Interviewer: What surface does this nanobody cover on its target, the FlgN protein from Chitinophaga?

Designer: It lies across a helical face that mixes aromatic and aliphatic side chains with charged ones. All structures and outcomes here, whether gains, losses or ties, are computational predictions rather than measurements.

Interviewer: Here are the sequences, numbered straight along each chain with no antibody scheme.

The target: MKNELCEMLHQNEAWKEILKQLENENIFFKTKLTDILTTDLPKVQLAHLEFFQSRFLKMDSRIGLLRHEIREYTILLKQQTGSLEQEFLNRYKNLRENIFSIRESFQLLRADFQDYLSDAFPGISAKHIG

The starting nanobody: DVQLVESGGGVVQPGGSLRLSCVASGYISSDSRLGWYRQAPGKEREKVAHIIGLDIAHYADSAKGRFTISRDESKNTVYLQMNSLRPEDTAAYYCRAYDPDDGDEYWGQGTLVTVSS

Computed backbone of the complex, before any changes:
Amino acid sequence: MKNELCEMLHQNEAWKEILKQLENENIFFKTKLTDILTTDLPKVQLAHLEFFQSRFLKMDSRIGLLRHEIREYTILLKQQTGSLEQEFLNRYKNLRENIFSIRESFQLLRADFQDYLSDAFPGISAKHIG
Amino acid sequence: DVQLVESGGGVVQPGGSLRLSCVASGYISSDSRLGWYRQAPGKEREKVAHIIGLDIAHYADSAKGRFTISRDESKNTVYLQMNSLRPEDTAAYYCRAYDPDDGDEYWGQGTLVTVSS
């Protein structure tokens, strides 16, 4: 009982740290994209960069939503006394799945953007943070 | 529910060409990664190519310069044009759609490509 609640509270803090790391990486890639967009670009490259910009902005929204849901869940967990209801276990499971999904999505977005930069802008590498 | 149907496989001599098609039934998110994978007998399945958006394509090293992936959004179809085919390209070829926003994944049943002298 207490161990299960304590484990969930500990996991919530770990999820907050994961989201902070994703947010920082997302900011890094948005900044890199903005720097490229200040240059004079062919229409095809501009359209490709706008696609990636939309994906990074969607990532911002997903991070914000999950951060809000974890905060609400943490508050409700701290108010619990006694045994956890099934509703709280289901919410915990859904949050865990969403954290896994957002990490996978960001890894793919990062890889696709890095591959695109290697092909379209061979002098620029997302691997080297300036 | 989405179903992917591949076509265009067959038997061809080395140096020949084939064009694979993958028609999707049902909704495919605009953010989905669409791609082709292959599996030769006794080997692990490997990525051949994928496309994101309308025309941002990426290729495995073994496919670069010989294969071209493309998409016709109006027909909900993904193509793989395979030129300069080699015996080592012999495999079952599978179409894949993956939505990275929610993890939805769809595979076709595959189409067999045989390259023999």
């Amino acid at each position: 009982m207490k161990n299960e609640l304590c484990e969930m509270l500990h996991q919530n803090e770990a999820w907050k740290e994961i989201l902070k790391q994703l947010e920082n990486e997302n900011i890094f890639f948005k900044t890199k994209l903005t720097d490229i967009l200040t240059t004079d670009l062919p229409k095809v490259q501009l359209a490709h960069l706008e696609f990636f910009q939309s994906r990074f902005l969607k990532m911002d929204s997903r991070i914000g939503l999950l951060r809000h849901e974890i905060r609400e869940y943490t508050i409700l967990l701290k108010q619990q006394t006694g045994s956890l209801e099934q509703e709280f276990l289901n919410r915990y499971k859904n949050l865990r799945e969403n954290i896994f999904s957002i990490r996978e999505s960001f890894q793919l977005l990062r890889a696709d953007f890095q591959d695109y930069l290697s092909d379209a802008f061979p002098g620029i590498s997302a691997k080297h943070i300036g | 529910d989405v179903q992917l149907v591949e076509s265009g496989g067959g038997v061809v001599q080395p140096g020949g060409s084939l064009r694979l098609s993958c028609v999707a039934s049902g909704y495919i998110s605009s953010d989905s990664r669409l791609g082709w994978y292959r599996q030769a007998p006794g080997k692990e399945r490997e990525k051949v190519a994928h496309i994101i958006g309308l025309d941002i394509a990426h290729y495995a090293d073994s496919a670069k310069g010989r294969f071209t992936i493309s998409r016709d959004e109006s027909k909900n179809t993904v193509y793989l044009q395979m030129n300069s085919l080699r015996p080592e390209d012999t495999a079952a070829y599978y179409c894949r759609a993956y939505d990275p926003d929610d993890g939805d994944e769809y595979w076709g049943q595959g189409t067999l490509v045989t390259v023999s002298s």

What happens when the binder's tyrosine 98, in CDR3, goes to glutamine?

Designer: The variant ranks higher and becomes the working design. Either side chain rests against the target's Leu108. Elsewhere, the binder's His58 gains a hydrogen bond to Asp119, while its His50 loses one to Asp112, and its Asp31 trades the target's Arg55 and Lys58 for Phe51. These mixed changes offer no clear reason for the gain.

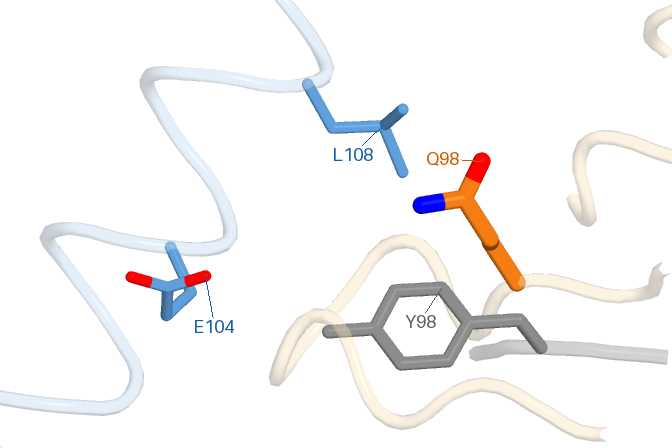
Tyrosine 98 to glutamine beside the target's Glu104 and Leu108, with the old side chain gray, the new one orange and target residues blue. Here and below, any dashes link polar atoms that lie close in one sampled model; a bond that most other predictions lack is treated as absent in the text.

Interviewer: And arginine 33 to valine, in CDR1?

Designer: Predicted binding is far weaker. Arginine lies against the target's Leu108 and forms a salt bridge with Asp112. Valine, short and uncharged, touches Phe51 instead, and the whole pose shifts. The binder's Arg96 picks up the bridge to Asp112, yet the variant still suffers, which suggests that Arg33 helps set how the nanobody sits.

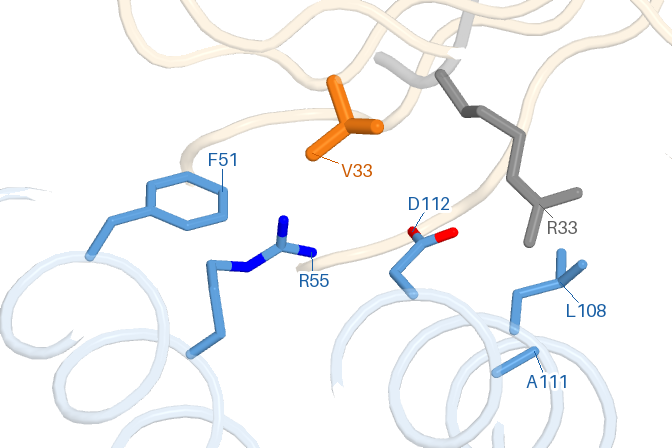
Arginine 33 to valine, with the target's Phe51, Leu108 and Asp112.

Interviewer: What about isoleucine 52 to proline, in CDR2?

Designer: That swap is predicted to be neutral. Isoleucine touches the target's Phe51 and Asp112, and proline keeps only Asp112. The binder's Leu54 moves onto Phe51 and its His50 regains the hydrogen bond to Asp112, so neighbors may be compensating. The working design keeps isoleucine.

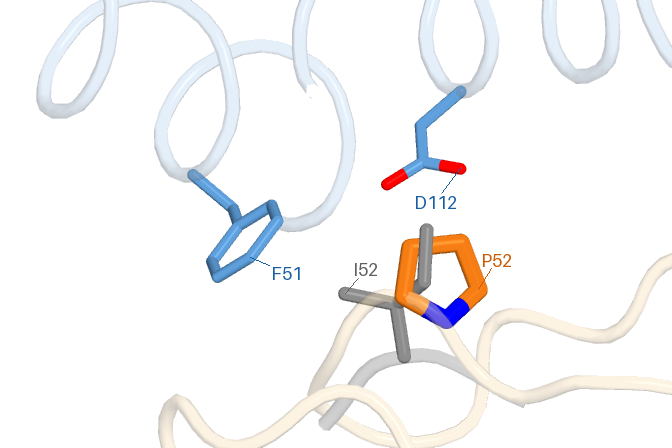
Isoleucine 52 to proline, near the target's Phe51 and Asp112.

Interviewer: Further along that loop, how does aspartate 55 to glutamine fare?

Designer: It ranks about level and is not kept. Aspartate sits against the target's His48 and hydrogen-bonds to it, whereas glutamine only grazes it. That bond apparently contributes little.

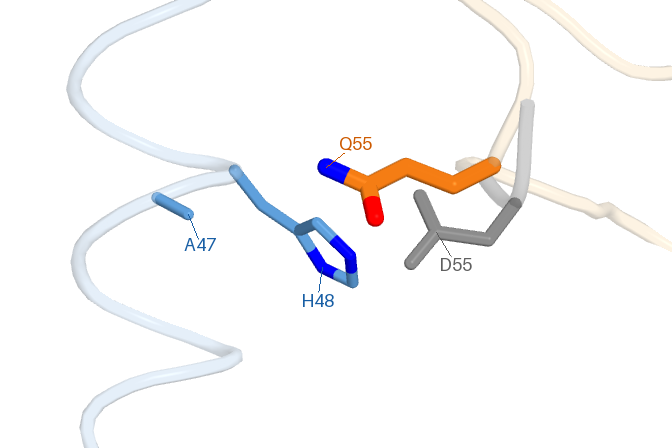
Aspartate 55 to glutamine, beside the target's Ala47 and His48.

Interviewer: And histidine 50 to serine, also in CDR2?

Designer: The calculation shows no real preference, so histidine stays. Its ring leans on the target's Asp115, while the smaller serine makes no lasting contact. This looks like another dispensable interaction.

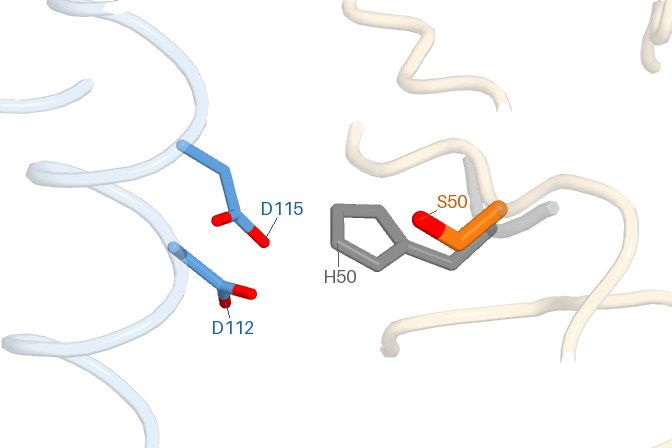
Histidine 50 to serine, with the target's Asp112 and Asp115.

Interviewer: In CDR3, what does aspartate 101 to valine do?

Designer: It is disfavored by the calculation. The backbone hydrogen bond to the target's Arg62 survives, but valine cannot make aspartate's salt bridge to Lys58. Although the binder's Asp31 takes over that lysine, a negative charge at 101 seems better suited to this basic patch.

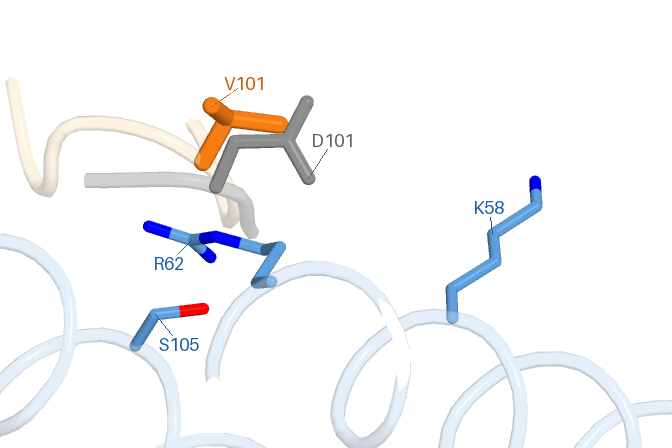
Aspartate 101 to valine, with the target's Lys58, Arg62 and Ser105.

Interviewer: What about isoleucine 56 to tyrosine, in CDR2?

Designer: The variant ranks far lower. Isoleucine nestles against the target's His48 and Phe51. Tyrosine keeps His48 but leaves Phe51, reaching to Tyr116 and hydrogen-bonding to that residue's backbone and to Asp119. The binder's Asp55 also loses its packing against His48. The large ring may fit poorly here, and the new hydrogen bonds do not make up the loss.

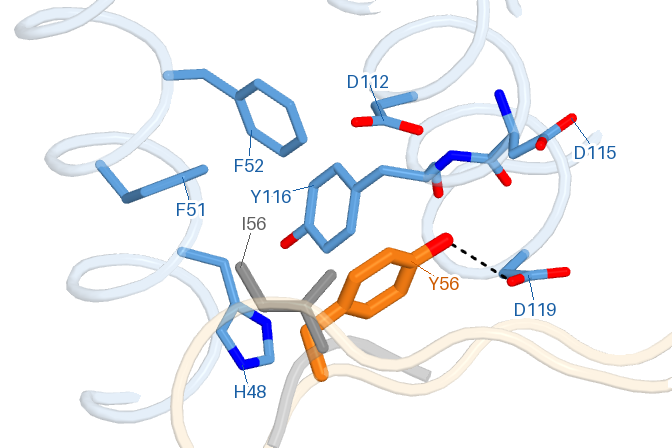
Isoleucine 56 to tyrosine, among the target's His48, Phe51, Tyr116 and Asp119.

Interviewer: Suppose aspartate 31 to tyrosine, aspartate 55 to tyrosine and aspartate 102 to proline come together?

Designer: The combination is predicted to be strongly deleterious. In CDR1, Tyr31 adds the target's Arg55 to the existing Phe51 contact. The binder's Tyr55 gives up the hydrogen bond to His48 and hardly reaches it. In CDR3, Pro102 makes a backbone hydrogen bond to the target's Ser101, which aspartate only brushes, and the binder's Asp101 trades its backbone bond to Arg62 for a salt bridge. Removing so much negative charge could matter, but no single swap can be blamed.

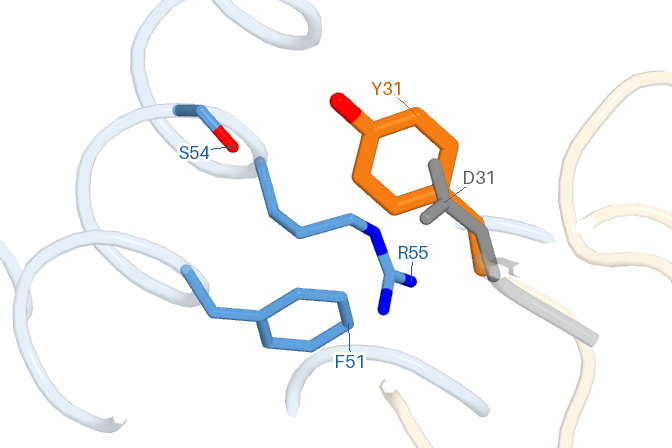
Aspartate 31 to tyrosine, with the target's Phe51, Ser54 and Arg55.

Interviewer: And glycine 53 to proline, in CDR2?

Designer: This one ranks better and is the new working design. Glycine has no stable contact, while proline lays its ring against the target's Phe51. The binder's Leu54 also settles onto His48 and Phe51, as its Asp55 lets go of His48 and its Asp31 leaves Phe51. Nonpolar cover for that aromatic patch plausibly helps, as might a less flexible loop.

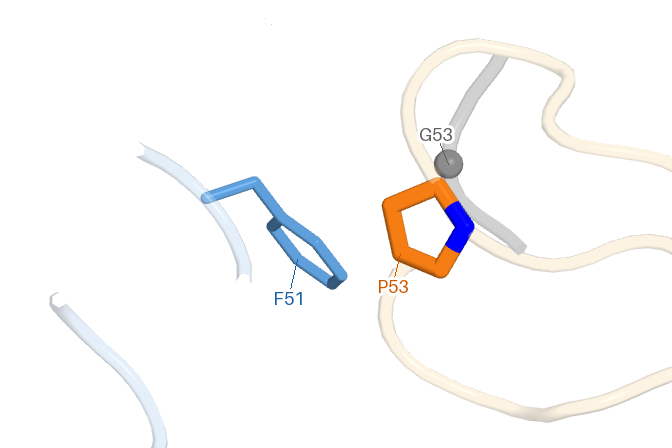
Glycine 53 to proline, beside the target's Phe51.

Interviewer: What of isoleucine 52 to leucine, with aspartate 102 to valine and glutamate 105 to aspartate in CDR3?

Designer: Predicted binding is essentially unchanged, and none is adopted. Leucine touches the target's Phe52 and Asp112, just as isoleucine now does. Val102 only skims the target's Ser101, and the binder's position 105 stays clear of the target with either acid. Small changes elsewhere go both ways, which fits a tie.

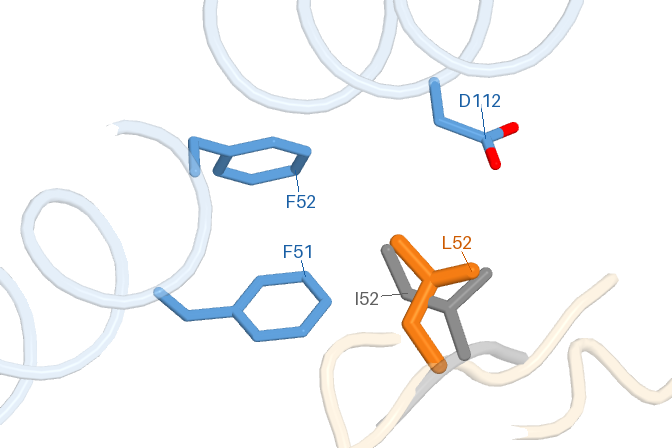
Isoleucine 52 to leucine, with the target's Phe51, Phe52 and Asp112.

Interviewer: And isoleucine 52 to leucine together with glutamine 98 to tyrosine and proline 100 to tyrosine?

Designer: The calculation favors this variant, and all three swaps enter the working design. Proline at 100, in CDR3, offers just a backbone hydrogen bond to the target's Ser105. Tyr100 spreads across Phe51, Arg55, Leu108, Leu109 and Asp112, hydrogen-bonding to Asp112 and, through its backbone, to Arg62. The restored Tyr98 keeps Leu108 and adds packing and hydrogen bonds with the target's Ser105. Leu52 leaves Asp112 to lie on both Phe51 and Phe52. The binder's Asp101, meanwhile, loses its bridge to Lys58.

Interviewer: Can any one swap take the credit?

Designer: No. Tyr100 changes the contacts most, and a ring with a hydroxyl suits a partly greasy, partly charged groove, but it arrives in company. Since glutamine at 98 ranks higher in the starting design, tyrosine's value there may depend on its neighbors.

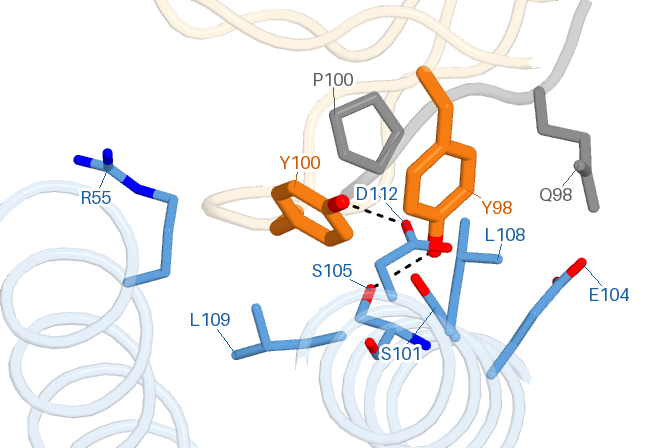
Proline 100 to tyrosine and glutamine 98 to tyrosine, with the target's Arg55, Ser105, Leu108, Leu109 and Asp112.

Interviewer: How does isoleucine 56 to proline compare?

Designer: It ranks about the same, so isoleucine remains. Both now touch the target's His48 and Tyr116, though the binder's Leu54 loses its packing on His48. Given the tyrosine result, a compact nonpolar side chain seems to be what fits.

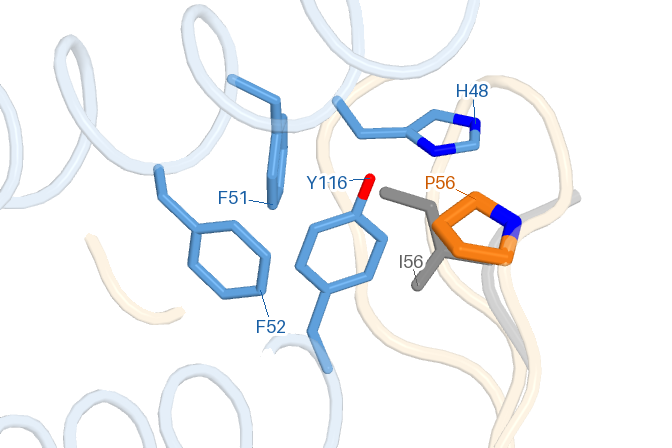
Isoleucine 56 to proline, with the target's His48, Phe51, Phe52 and Tyr116.

Interviewer: And tyrosine 100 to tryptophan?

Designer: Predicted binding is weaker. Tryptophan still covers the target's Arg55, Leu108, Leu109 and Asp112, and adds a backbone bond to Ser105, but it loses Phe51 and the hydrogen bond to Asp112. The binder's Asp31 and Asp101 also lose packing against the target's Arg55. Tyrosine's size and hydroxyl probably match this groove better.

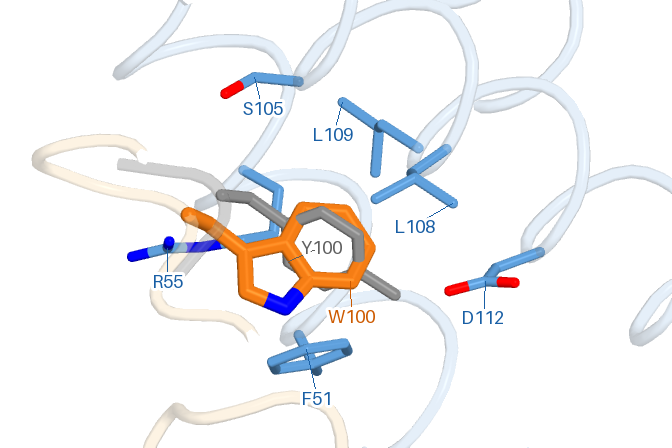
Tyrosine 100 to tryptophan, with the target's Phe51, Arg55, Leu108, Leu109 and Asp112.

Interviewer: What about leucine 52 to glutamine, histidine 58 to tyrosine and aspartate 101 to glutamate, all at once?

Designer: Together they rank much worse. Gln52 abandons the target's Phe51 and Phe52 to hydrogen-bond with His48. In CDR2, Tyr58 lies along Asp115, Tyr116 and Asp119 but lacks histidine's hydrogen bond to Asp119. Glu101 bridges to both Arg55 and Lys58 of the target, where aspartate now bridges only to Arg55, and the binder's Asp31 loses that arginine. Uncovering the phenylalanines is a plausible cost, though the swaps cannot be separated.

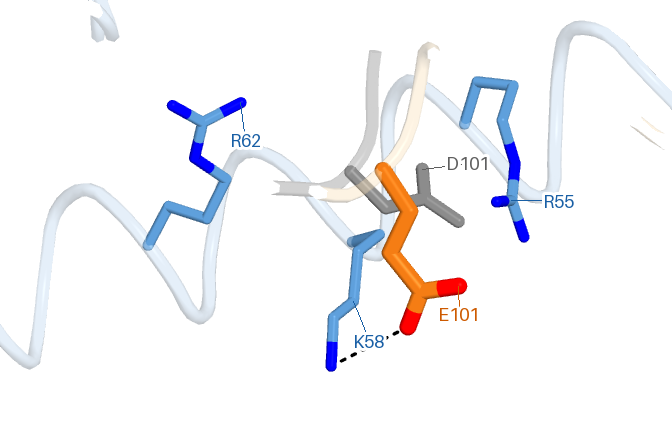
Aspartate 101 to glutamate, with the target's Arg55, Lys58 and Arg62.

Interviewer: And arginine 96 to phenylalanine, at the base of CDR3?

Designer: It is predicted to be deleterious. Arginine only just reaches the target's Leu108, and phenylalanine has no persistent contact, so the contacts do not explain the drop.

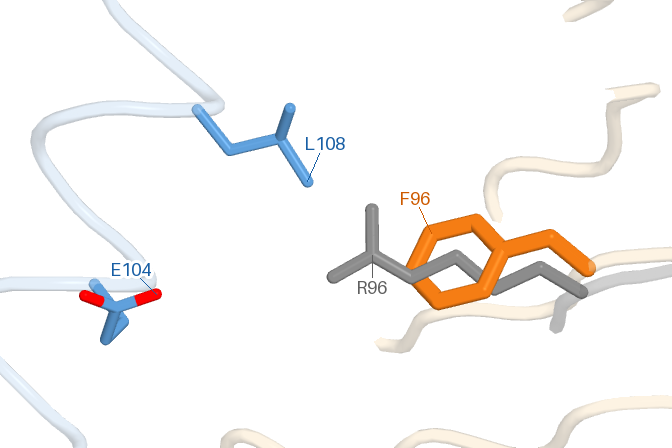
Arginine 96 to phenylalanine, near the target's Glu104 and Leu108.

Interviewer: What does aspartate 101 to tyrosine do?

Designer: The variant ranks lower. Tyrosine lies against the target's Lys58 and Arg62, with a backbone bond to the latter, but forfeits the salt bridge to Arg55. The binder's Asp31 also slips off Phe51 and Arg55. As with valine, an uncharged side chain seems a poor substitute for the acid.

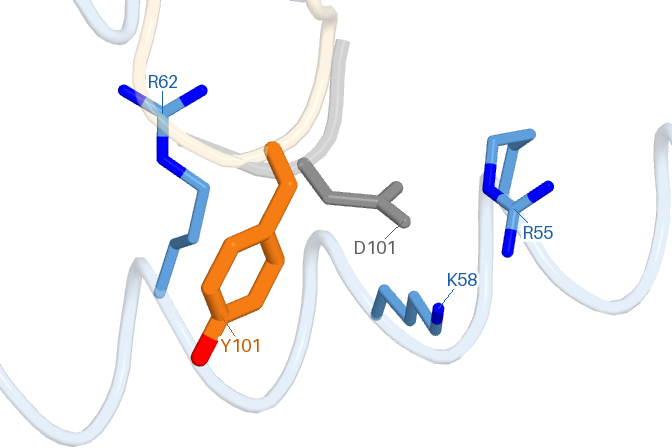
Aspartate 101 to tyrosine, with the target's Arg55, Lys58 and Arg62.

Interviewer: And proline 53 to alanine?

Designer: The effect is predicted to be neutral, and proline stays. Alanine also touches the target's Phe51, although the binder's Leu54 loses a backbone hydrogen bond to His48. The advantage over glycine may therefore come from having a small nonpolar side chain, without requiring proline's ring.

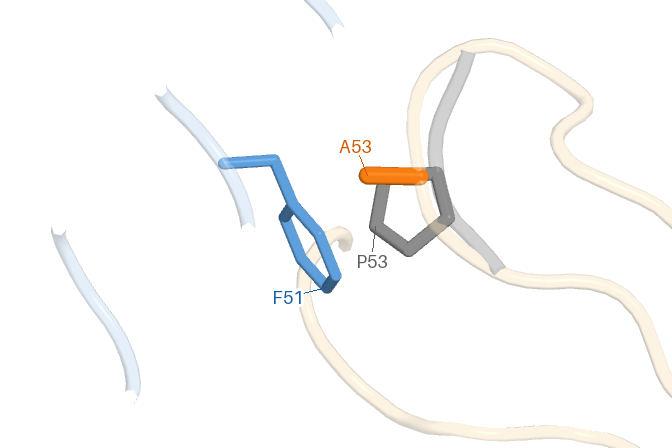
Proline 53 to alanine, beside the target's Phe51.

Interviewer: Which design comes out best overall?

Designer: The one carrying isoleucine 52 to leucine, glycine 53 to proline and proline 100 to tyrosine, with position 98 back at its original tyrosine. It ranks far higher than the start, and its interface is predicted with confidence.

Its sequence is: DVQLVESGGGVVQPGGSLRLSCVASGYISSDSRLGWYRQAPGKEREKVAHILPLDIAHYADSAKGRFTISRDESKNTVYLQMNSLRPEDTAAYYCRAYDYDDGDEYWGQGTLVTVSS

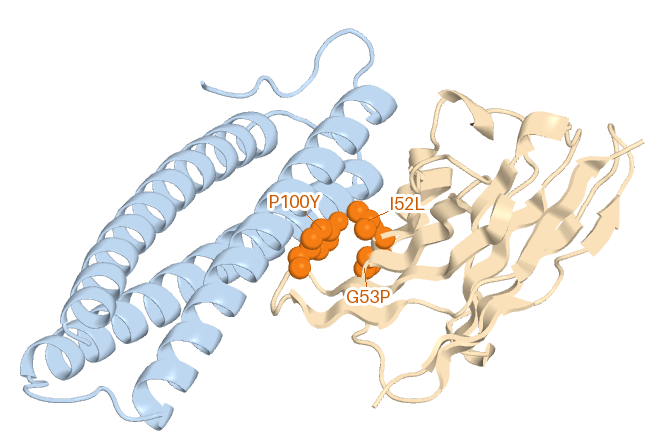
The final complex, with the target pale blue, the binder pale orange and side chains that differ from the start as orange spheres.

Interviewer: So what does this target want from a binder?

Designer: The predictions favor nonpolar CDR2 side chains over the target's His48, Phe51 and Phe52: leucine or isoleucine at 52, proline or alanine at 53, and something compact at 56. In CDR3 they favor tyrosine at 100, spanning from Phe51 to Leu108, Leu109 and Asp112, with Tyr98 alongside on Ser105. They also favor matched charges, with the binder's Arg33 facing Asp112 and its Asp101 facing the basic patch around the target's Arg55 and Lys58.

The binder's positions 50 and 55 look tolerant of the polar replacements tried. The calculation disfavors tyrosine at 56, tryptophan at 100 and uncharged replacements at 33, 96 or 101, even where the swap brings new contacts.